Antibody Fv edits against pig alpha-2-HS-glycoprotein

The target is a cystatin fetuin-A-type domain of Sus scrofa alpha-2-HS-glycoprotein: KVCPNCPLLAPLNDSRVVHAAESALAAFNAQSNGSYLQLVEISRAQLVPLSASVSVEFAVAVTDCVAKEAYSPTKCNLLVEKQYGFCKGTVTAKVNEEDVAVTCTVFQTQPV

Starting Fv, with VH and VL each numbered sequentially: VH: QVQLVQSGAEVKKPGASVKVSCKAFGYTFTNYFIHWVRQAPGQGLEWVGWINPNNGNTRYAQKFQGRVTMTRDTSISTAYMELSRLRSDDTAVYYCARERGRNTVPSMLYWGQGTMVTVSS VL: DIQMTQSPSSVSASVGDRVTIACQASQSVSFFLNWYQQRPGKAPQLLIYKASSLLSGVPSRFSGSGSGTDFTLTINSLQPEDFATYYCQQSLHAPYTFGGGTKLEIK

Predicted structure:
């Protein structure tokens, strides 16, 4: 149950959790060749205190911007036919450094 | 320790190209993005673009798109920035810089010493 | 492009003074803002990342605050070595634009 290096569930509105989700998504978008994604909601978060790591799971929505070309993110609109995805991220703090691991999967929509 | 060492100063005529190198020491070169930032004499900092040394992917500021090419040679841990069709307003110190973390939002933790590129007739 | 506006463009202050430098983004950058110090003739050095996180080894007299569009760098008890130009930079979205800089002169 309580172990020194085990994950602990965290409140989803904890600033460390929100910052981790935002950081993971920003890193994903920065490297993406696909659509620019927007954060919808955080669904799960864990803190691992001894490893200085925050793991987050969150839902995203697909926008009408291509991530490589989205020079003004506030001008990116959600698709008329809503399309969603799911991301998992882990942000690990080190002395003056930070490692981010993030994966996102966009759910397929079927053509009509 | 982490160090970025850049090639020496260049003097070029308008219309020429310049290629600046940035050799990395003290860390795994392919793990961290390299950004290029320039600074015209007496002026502020301007972001040019980044390269991911692991796969060679790049992203450039739109004003440089079509004139800048960033490459790397992983066998010698070196990143390159080539700027073509030079104009006098490209005169600047060009810095390479490494991100603070792996696959993270950019903060430029380690900087090269800068390479002065002068474009004059 | 996200435009970053710094103020003031220059400031002159005495050792021991408290100095505040402002940075404003043209659209929200959440907490994705860096502060750099550049001494004459040198490359910039990172001071603060993610708006308020102080890099290890940077003196505690430096602090950053703000989120969204309005950010502040504060130097408490100014020291002679703080003579430099300071830049903010948003890091939410490329191009990762810098503010125009604030030159700090020590009287």
């Amino acid at each position: 149950k309580v172990c020194p290096n085990c994950p602990l569930l965290a409140p989803l509105n904890d600033s460390r959790v929100v910052h981790a989700a935002e950081s993971a998504l920003a890193a994903f978008n920065a490297q993406s060749n696909g659509s620019y994604l927007q954060l919808v909601e955080i669904s799960r978060a864990q803190l691992v205190p001894l490893s200085a790591s925050v793991s987050v799971e969150f839902a995203v929505a697909v926008t009408d911007c291509v991530a490589k070309e989205a020079y003004s993110p506030t001008k990116c609109n959600l698709l008329v036919e809503k399309q969603y995805g799911f991301c998992k991220g882990t942000v690990t703090a080190k002395v003056n450094e930070e490692d981010v691991a993030v994966t996102c999967t966009v759910f397929q929509t079927q053509p009509v | 320790q982490v160090q970025l060492v850049q090639s020496g100063a260049e003097v070029k005529k308008p219309g020429a190209s310049v290629k600046v190198s940035c050799k990395a020491f003290g860390y795994t070169f392919t793990n961290y993005f390299i950004h290029w930032v320039r600074q015209a004499p007496g002026q502020g900092l301007e972001w040019v673009g980044w390269i991911n040394p692991n796969n060679g992917n790049t992203r450039y500021a739109q004003k440089f798109q079509g004139r800048v090419t960033m490459t790397r040679d992983t066998s010698i841990s070196t990143a390159y920035m080539e700027l073509s069709r030079l104009r006098s307003d490209d005169t600047a110190v060009y810095y390479c810089a490494r991100e603070r973390g792996r696959n993270t939002v950019p903060s430029m933790l380690y900087w090269g010493q800068g390479t002065m590129v002068t474009v004059s007739s | 492009d996200i435009q970053m506006t710094q103020s003031p463009s220059s400031v002159s202050a005495s050792v021991g003074d408290r100095v505040t430098i402002a940075c404003q983004a043209s659209q929200s950058v959440s907490f994705f803002l860096n502060w750099y110090q550049q001494r004459p003739g040198k490359a910039p050095q990172l001071l603060i990342y993610k708006a308020s996180s102080l890099l290890s080894g940077v003196p505690s007299r430096f602090s950053g605050s703000g989120s969204g569009t309005d950010f502040t760098l504060t130097i408490n008890s100014l020291q002679p070595e703080d003579f430099a130009t300071y830049y903010c930079q948003q890091s939410l979205h490329a191009p990762y634009t810098f503010g125009g800089g604030t030159k700090l002169e020590i009287k």

All structures and effects on binding are computed rather than measured, and may be mistaken.

The first mutant changes H to S at VL position 93 and comes out behind the starting design, its parent, in the prediction. The histidine rests against target Y36, A70, Y71 and P73 and hydrogen-bonds to the A70 backbone. Serine keeps only the contact with P73, so it is probably too small and polar for this largely hydrophobic patch.

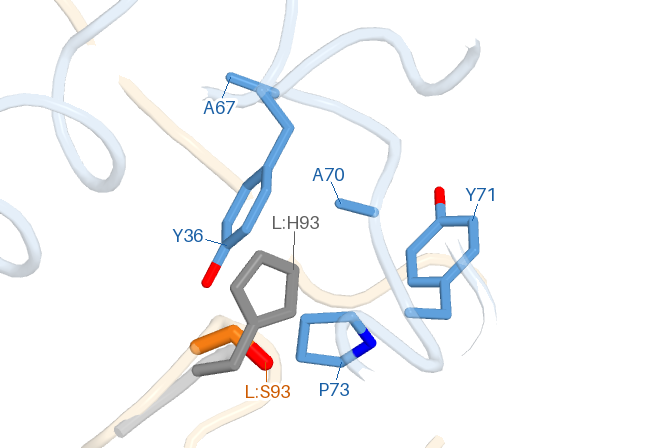
H to S at VL position 93 near target Y36, A70, Y71 and P73, with the old side chain gray, the new one orange and target residues blue. Dashes in these pictures mark polar contacts in a single prediction; a bond that most other predictions lack is treated as absent in the text.

Combining R to L at VH position 98, F to R at VL position 31 and L to S at VL position 55 makes predicted binding much weaker. In the parent, VH R98 forms a salt bridge with target E97, VL F31 lies against target H19 and E22, and VL L55 meets target N96. The mutant cannot be placed reliably, so its contacts are unknown, and no single edit can be blamed.

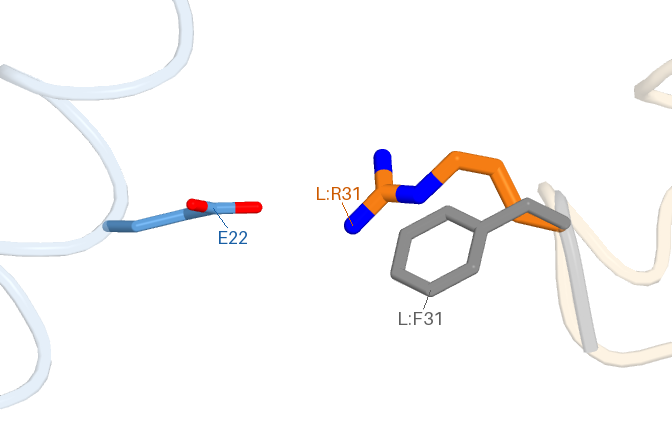
F to R at VL position 31 near target E22, with the parent laid onto the mutant's pose.

With R to S at VH position 102, the Fv underperforms in silico. Both residues make backbone hydrogen bonds to target E98 and V100, but serine replaces packing against target D99 with a hydrogen bond. Nearby, VH R100 loses contact with target N96, and VH T104 with target V100. The long, positive side chain may help seat CDR-H3 along this acidic strand.

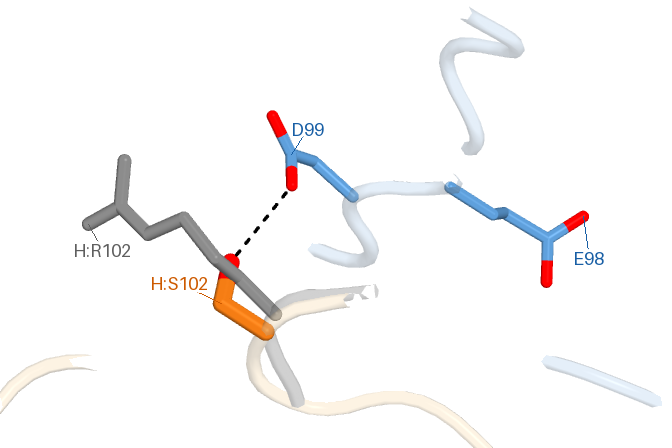
R to S at VH position 102, beside target E98 and D99.

The next mutant carries R to Y at VH position 98, N to M at VH position 103 and H to M at VL position 93, and falls far behind in the prediction. Tyrosine lacks the charge for the salt bridge to target E97, while the other edits replace a residue that grazes target A27, Q31 and V100 and one that covers the target Y36 patch. The new binding mode is too uncertain to show which change matters.

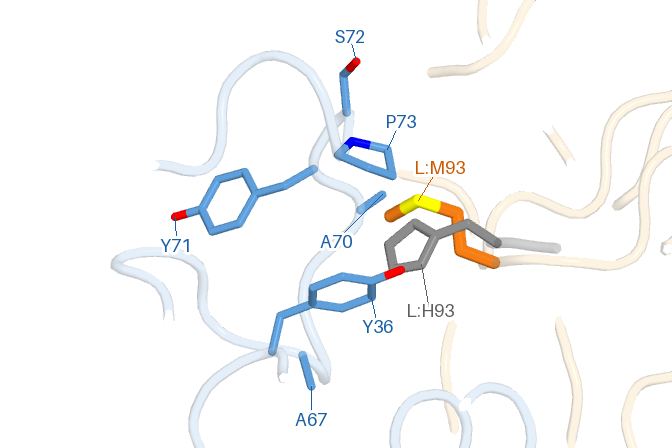
H to M at VL position 93, with target Y36, A70, Y71 and P73.

Together, N to D at VH position 31, F to A at VH position 33 and S to R at VL position 30 outperform the parent in silico, and all are carried forward. VH position 31 has no stable target contact before or after. VH A33 gives up packing against target Q31, which gains a hydrogen bond from VH N52. VL R30 only brushes target E22, where serine made a hydrogen bond, although its charge may suit that glutamate. The contacts do not clearly explain the gain.

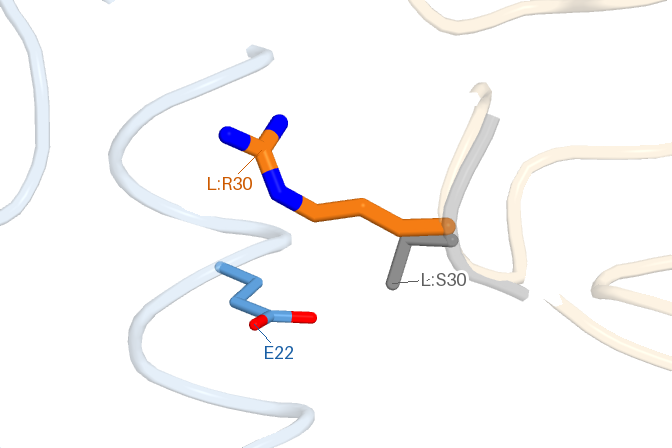
S to R at VL position 30, next to target E22.

Changing R to L at VL position 30 is predicted to be harmful. Leucine sits against target E22 more fully than arginine does here, but offers neither a charge nor a hydrogen bond. This suggests that the carboxylate prefers a polar partner to extra hydrophobic contact.

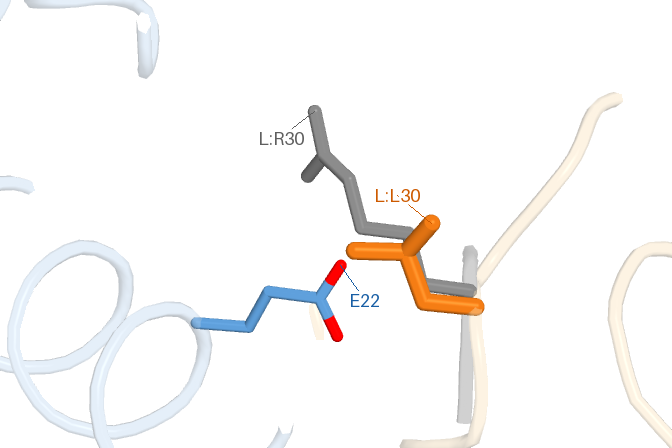
R to L at VL position 30, next to target E22.

Predicted binding is about the same after Y to K at VH position 32, and the parent is kept. A hydrogen bond to target E97 becomes a salt bridge, while VH R102 loses its salt bridge to target D99. The gain and loss may offset each other.

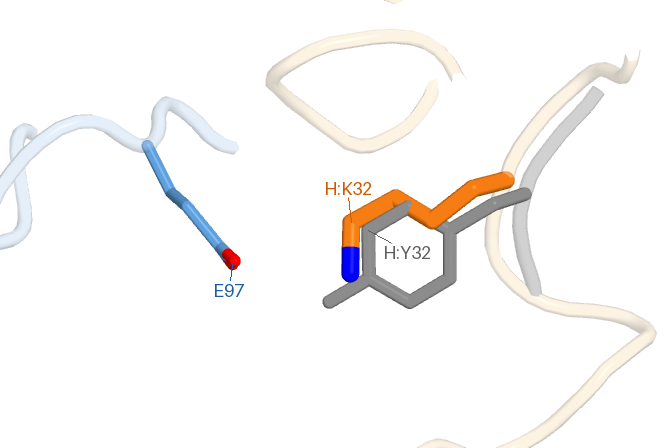
Y to K at VH position 32, beside target E97.

A mutant with W to I at VH position 50, R to W at VH position 59 and F to Y at VL position 32 underperforms by a wide margin in silico. In the parent, VH W50 lies against target Q31, VH R59 hydrogen-bonds to the backbone of target N29, A30 and S32, and VL F32 covers target E22, S23 and A26. All of them engage the same target helix, so its support may be disrupted, but the mutant yields no dependable structure to confirm this.

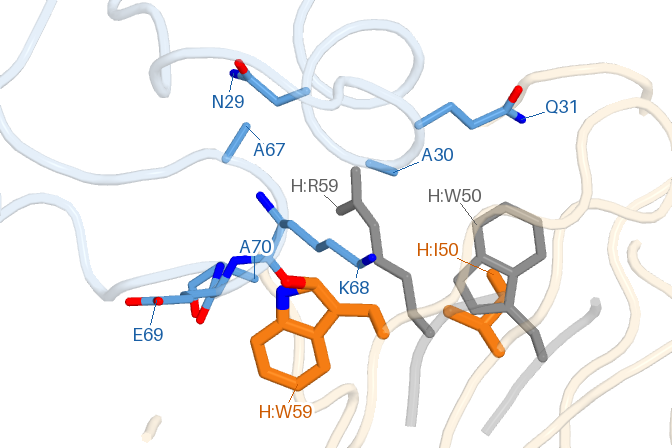
R to W at VH position 59 and W to I at VH position 50, near target N29 to Q31 and A67 to A70.

The edit H to V at VL position 93 comes out ahead in the prediction and joins the parent. Valine keeps the histidine's contacts with target Y36 and P73 while releasing Y71, and VH N103 gains contact with target V100. Since serine here lost Y36, a compact hydrophobic group that reaches both Y36 and P73 appears to suit the site.

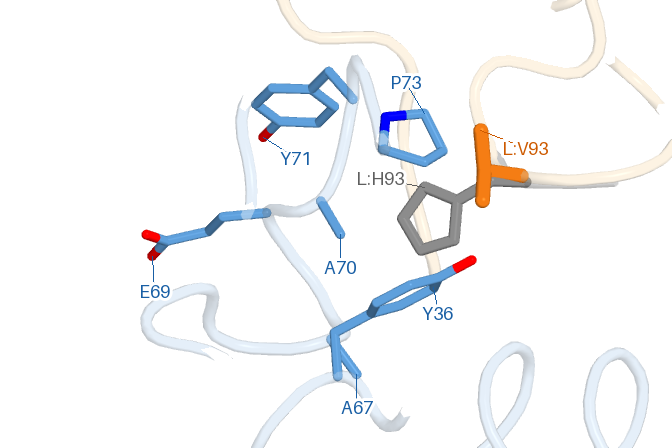
H to V at VL position 93, with target Y36, A70, Y71 and P73.

Changing K to Y at VL position 50 is predicted to be harmless but brings no clear gain, so lysine stays. Lysine hydrogen-bonds to target S23 and forms a salt bridge with target E98. Tyrosine hydrogen-bonds to both and leans against E98, which apparently makes up for the missing charge.

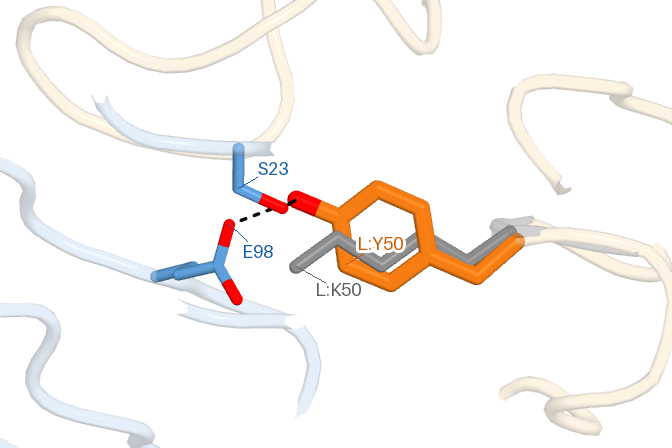
K to Y at VL position 50, near target S23 and E98.

Predicted binding is stronger with E to S at VH position 99, and this mutant becomes the parent. Neither residue makes a lasting contact with the target, though neighboring VH R100 now lies against target E97. The effect seems indirect: removing a negative charge may ease the approach to the acidic strand or let CDR-H3 settle differently.

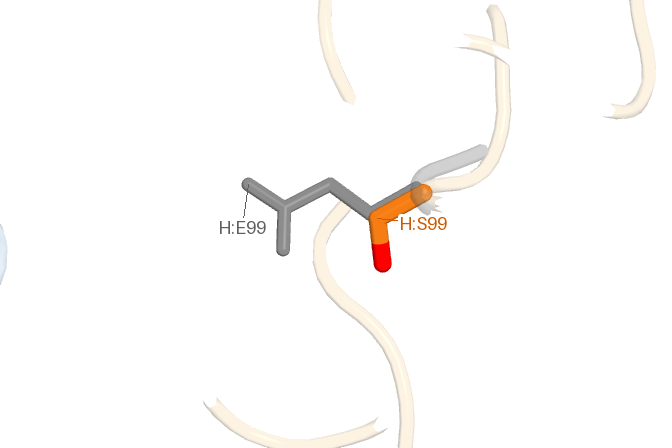
E to S at VH position 99, with no target residue close enough to be drawn.

The combination of N to I at VH position 52, R to S at VL position 30 and S to E at VL position 52 comes out roughly level in the prediction and is not retained. VH I52 trades a hydrogen bond to target Q31 for packing. VL S30 hydrogen-bonds to target E22, where arginine forms a salt bridge in the current parent, and VL position 52 remains without a stable contact. Each exchange may be tolerated, or their effects may cancel.

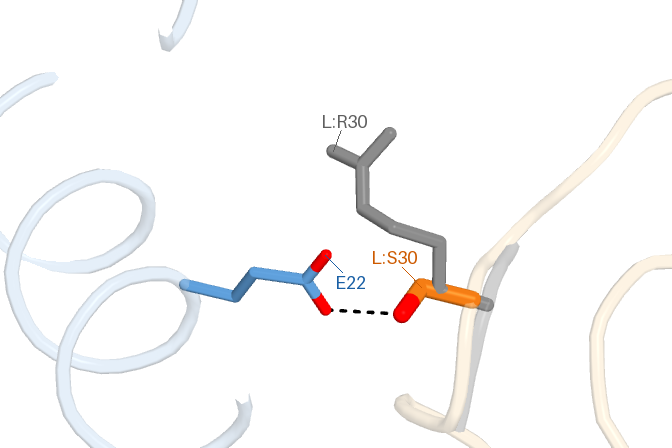
R to S at VL position 30, next to target E22.

Another mutant joins N to E at VH position 52, R to K at VH position 59 and S to H at VL position 56, and its predicted binding is far weaker. VH E52 loses the hydrogen bond to target Q31. VH K59 bonds to the backbone of target A67 in place of N29 and gives up packing against A30 and K68. VL H56 keeps its backbone bond to target N96 and adds contact with V95. VL Q27 also loses hydrogen bonds to target S72 and the T74 backbone, so the cost may be spread over several sites.

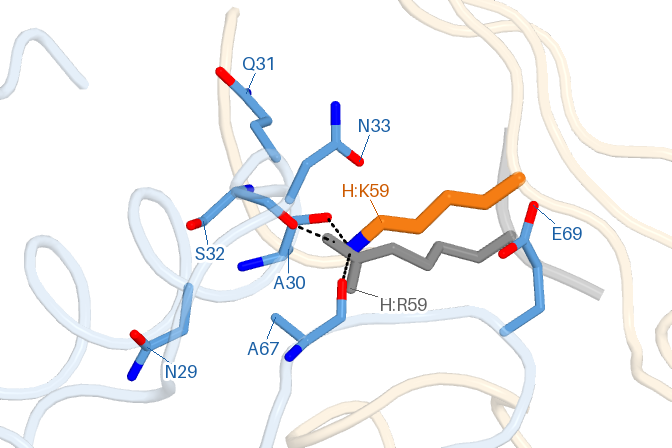
R to K at VH position 59, with target N29 to N33, A67 and E69.

Taken together, G to N at VH position 101, Q to I at VL position 27 and F to Q at VL position 31 are predicted to be very harmful. VH N101 gains a hydrogen bond to target E98, and VL Q31 stays against target H19 while trading packing for a hydrogen bond at E22. VL I27 meets only target P73, losing the hydrogen bonds to S72 and T74. That loss is a plausible cause, as is reduced flexibility without the glycine, but neither is tested alone.

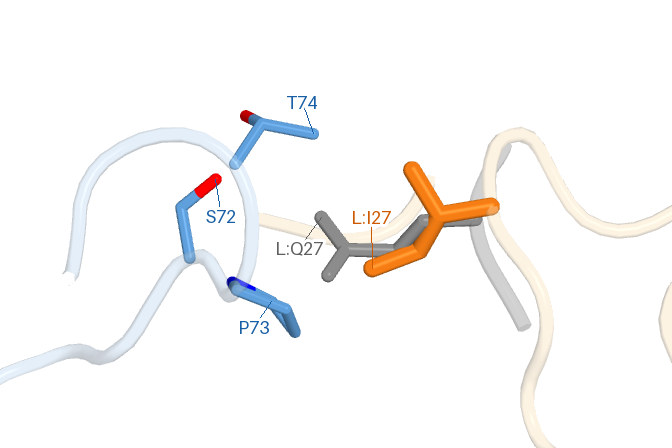
Q to I at VL position 27, beside target S72, P73 and T74.

The best design comes out far ahead of the start in the prediction. In VH it carries N to D at position 31, F to A at position 33 and E to S at position 99. In VL it carries S to R at position 30 and H to V at position 93.

Final Fv: VH: QVQLVQSGAEVKKPGASVKVSCKAFGYTFTDYAIHWVRQAPGQGLEWVGWINPNNGNTRYAQKFQGRVTMTRDTSISTAYMELSRLRSDDTAVYYCARSRGRNTVPSMLYWGQGTMVTVSS VL: DIQMTQSPSSVSASVGDRVTIACQASQSVRFFLNWYQQRPGKAPQLLIYKASSLLSGVPSRFSGSGSGTDFTLTINSLQPEDFATYYCQQSLVAPYTFGGGTKLEIK

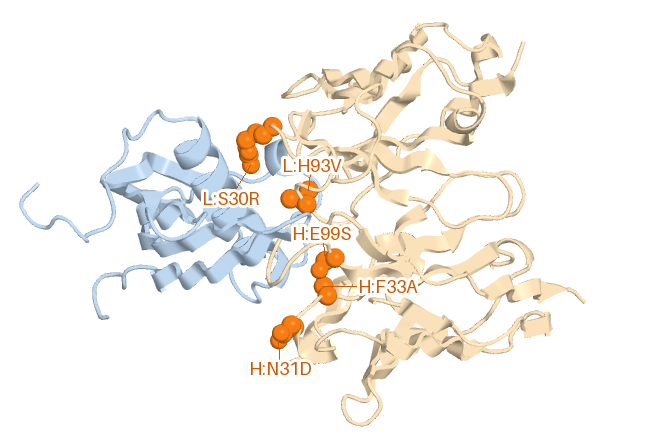
The final complex, with the target pale blue, the binder pale orange and side chains that differ from the start as orange spheres.

The predictions favor a binder that meets the target's acidic E97 to D99 stretch with positive or hydrogen-bonding side chains. VH R98, R100 and R102 supply salt bridges, and R102 also pairs backbone to backbone with the strand. Tyrosine and lysine serve about equally at VH position 32 and VL position 50, while serine is preferred to glutamate at VH position 99.

Along the target helix from H19 to Q31, the favored design has aromatic rings at VL positions 31 and 32 and VH position 50, a polar partner for target E22 at VL position 30, and VH R59 bonding to the target backbone. At target Y36 and S72 to T74, it has compact, hydrophobic VL V93 and hydrogen-bonding VL Q27.

The predictions argue against serine at VL position 93 or VH position 102, and against leucine at VL position 30. Replacing VH R59, VH R98, VL Q27 or the aromatic residues facing the helix also looks risky, although that evidence comes only from combined edits.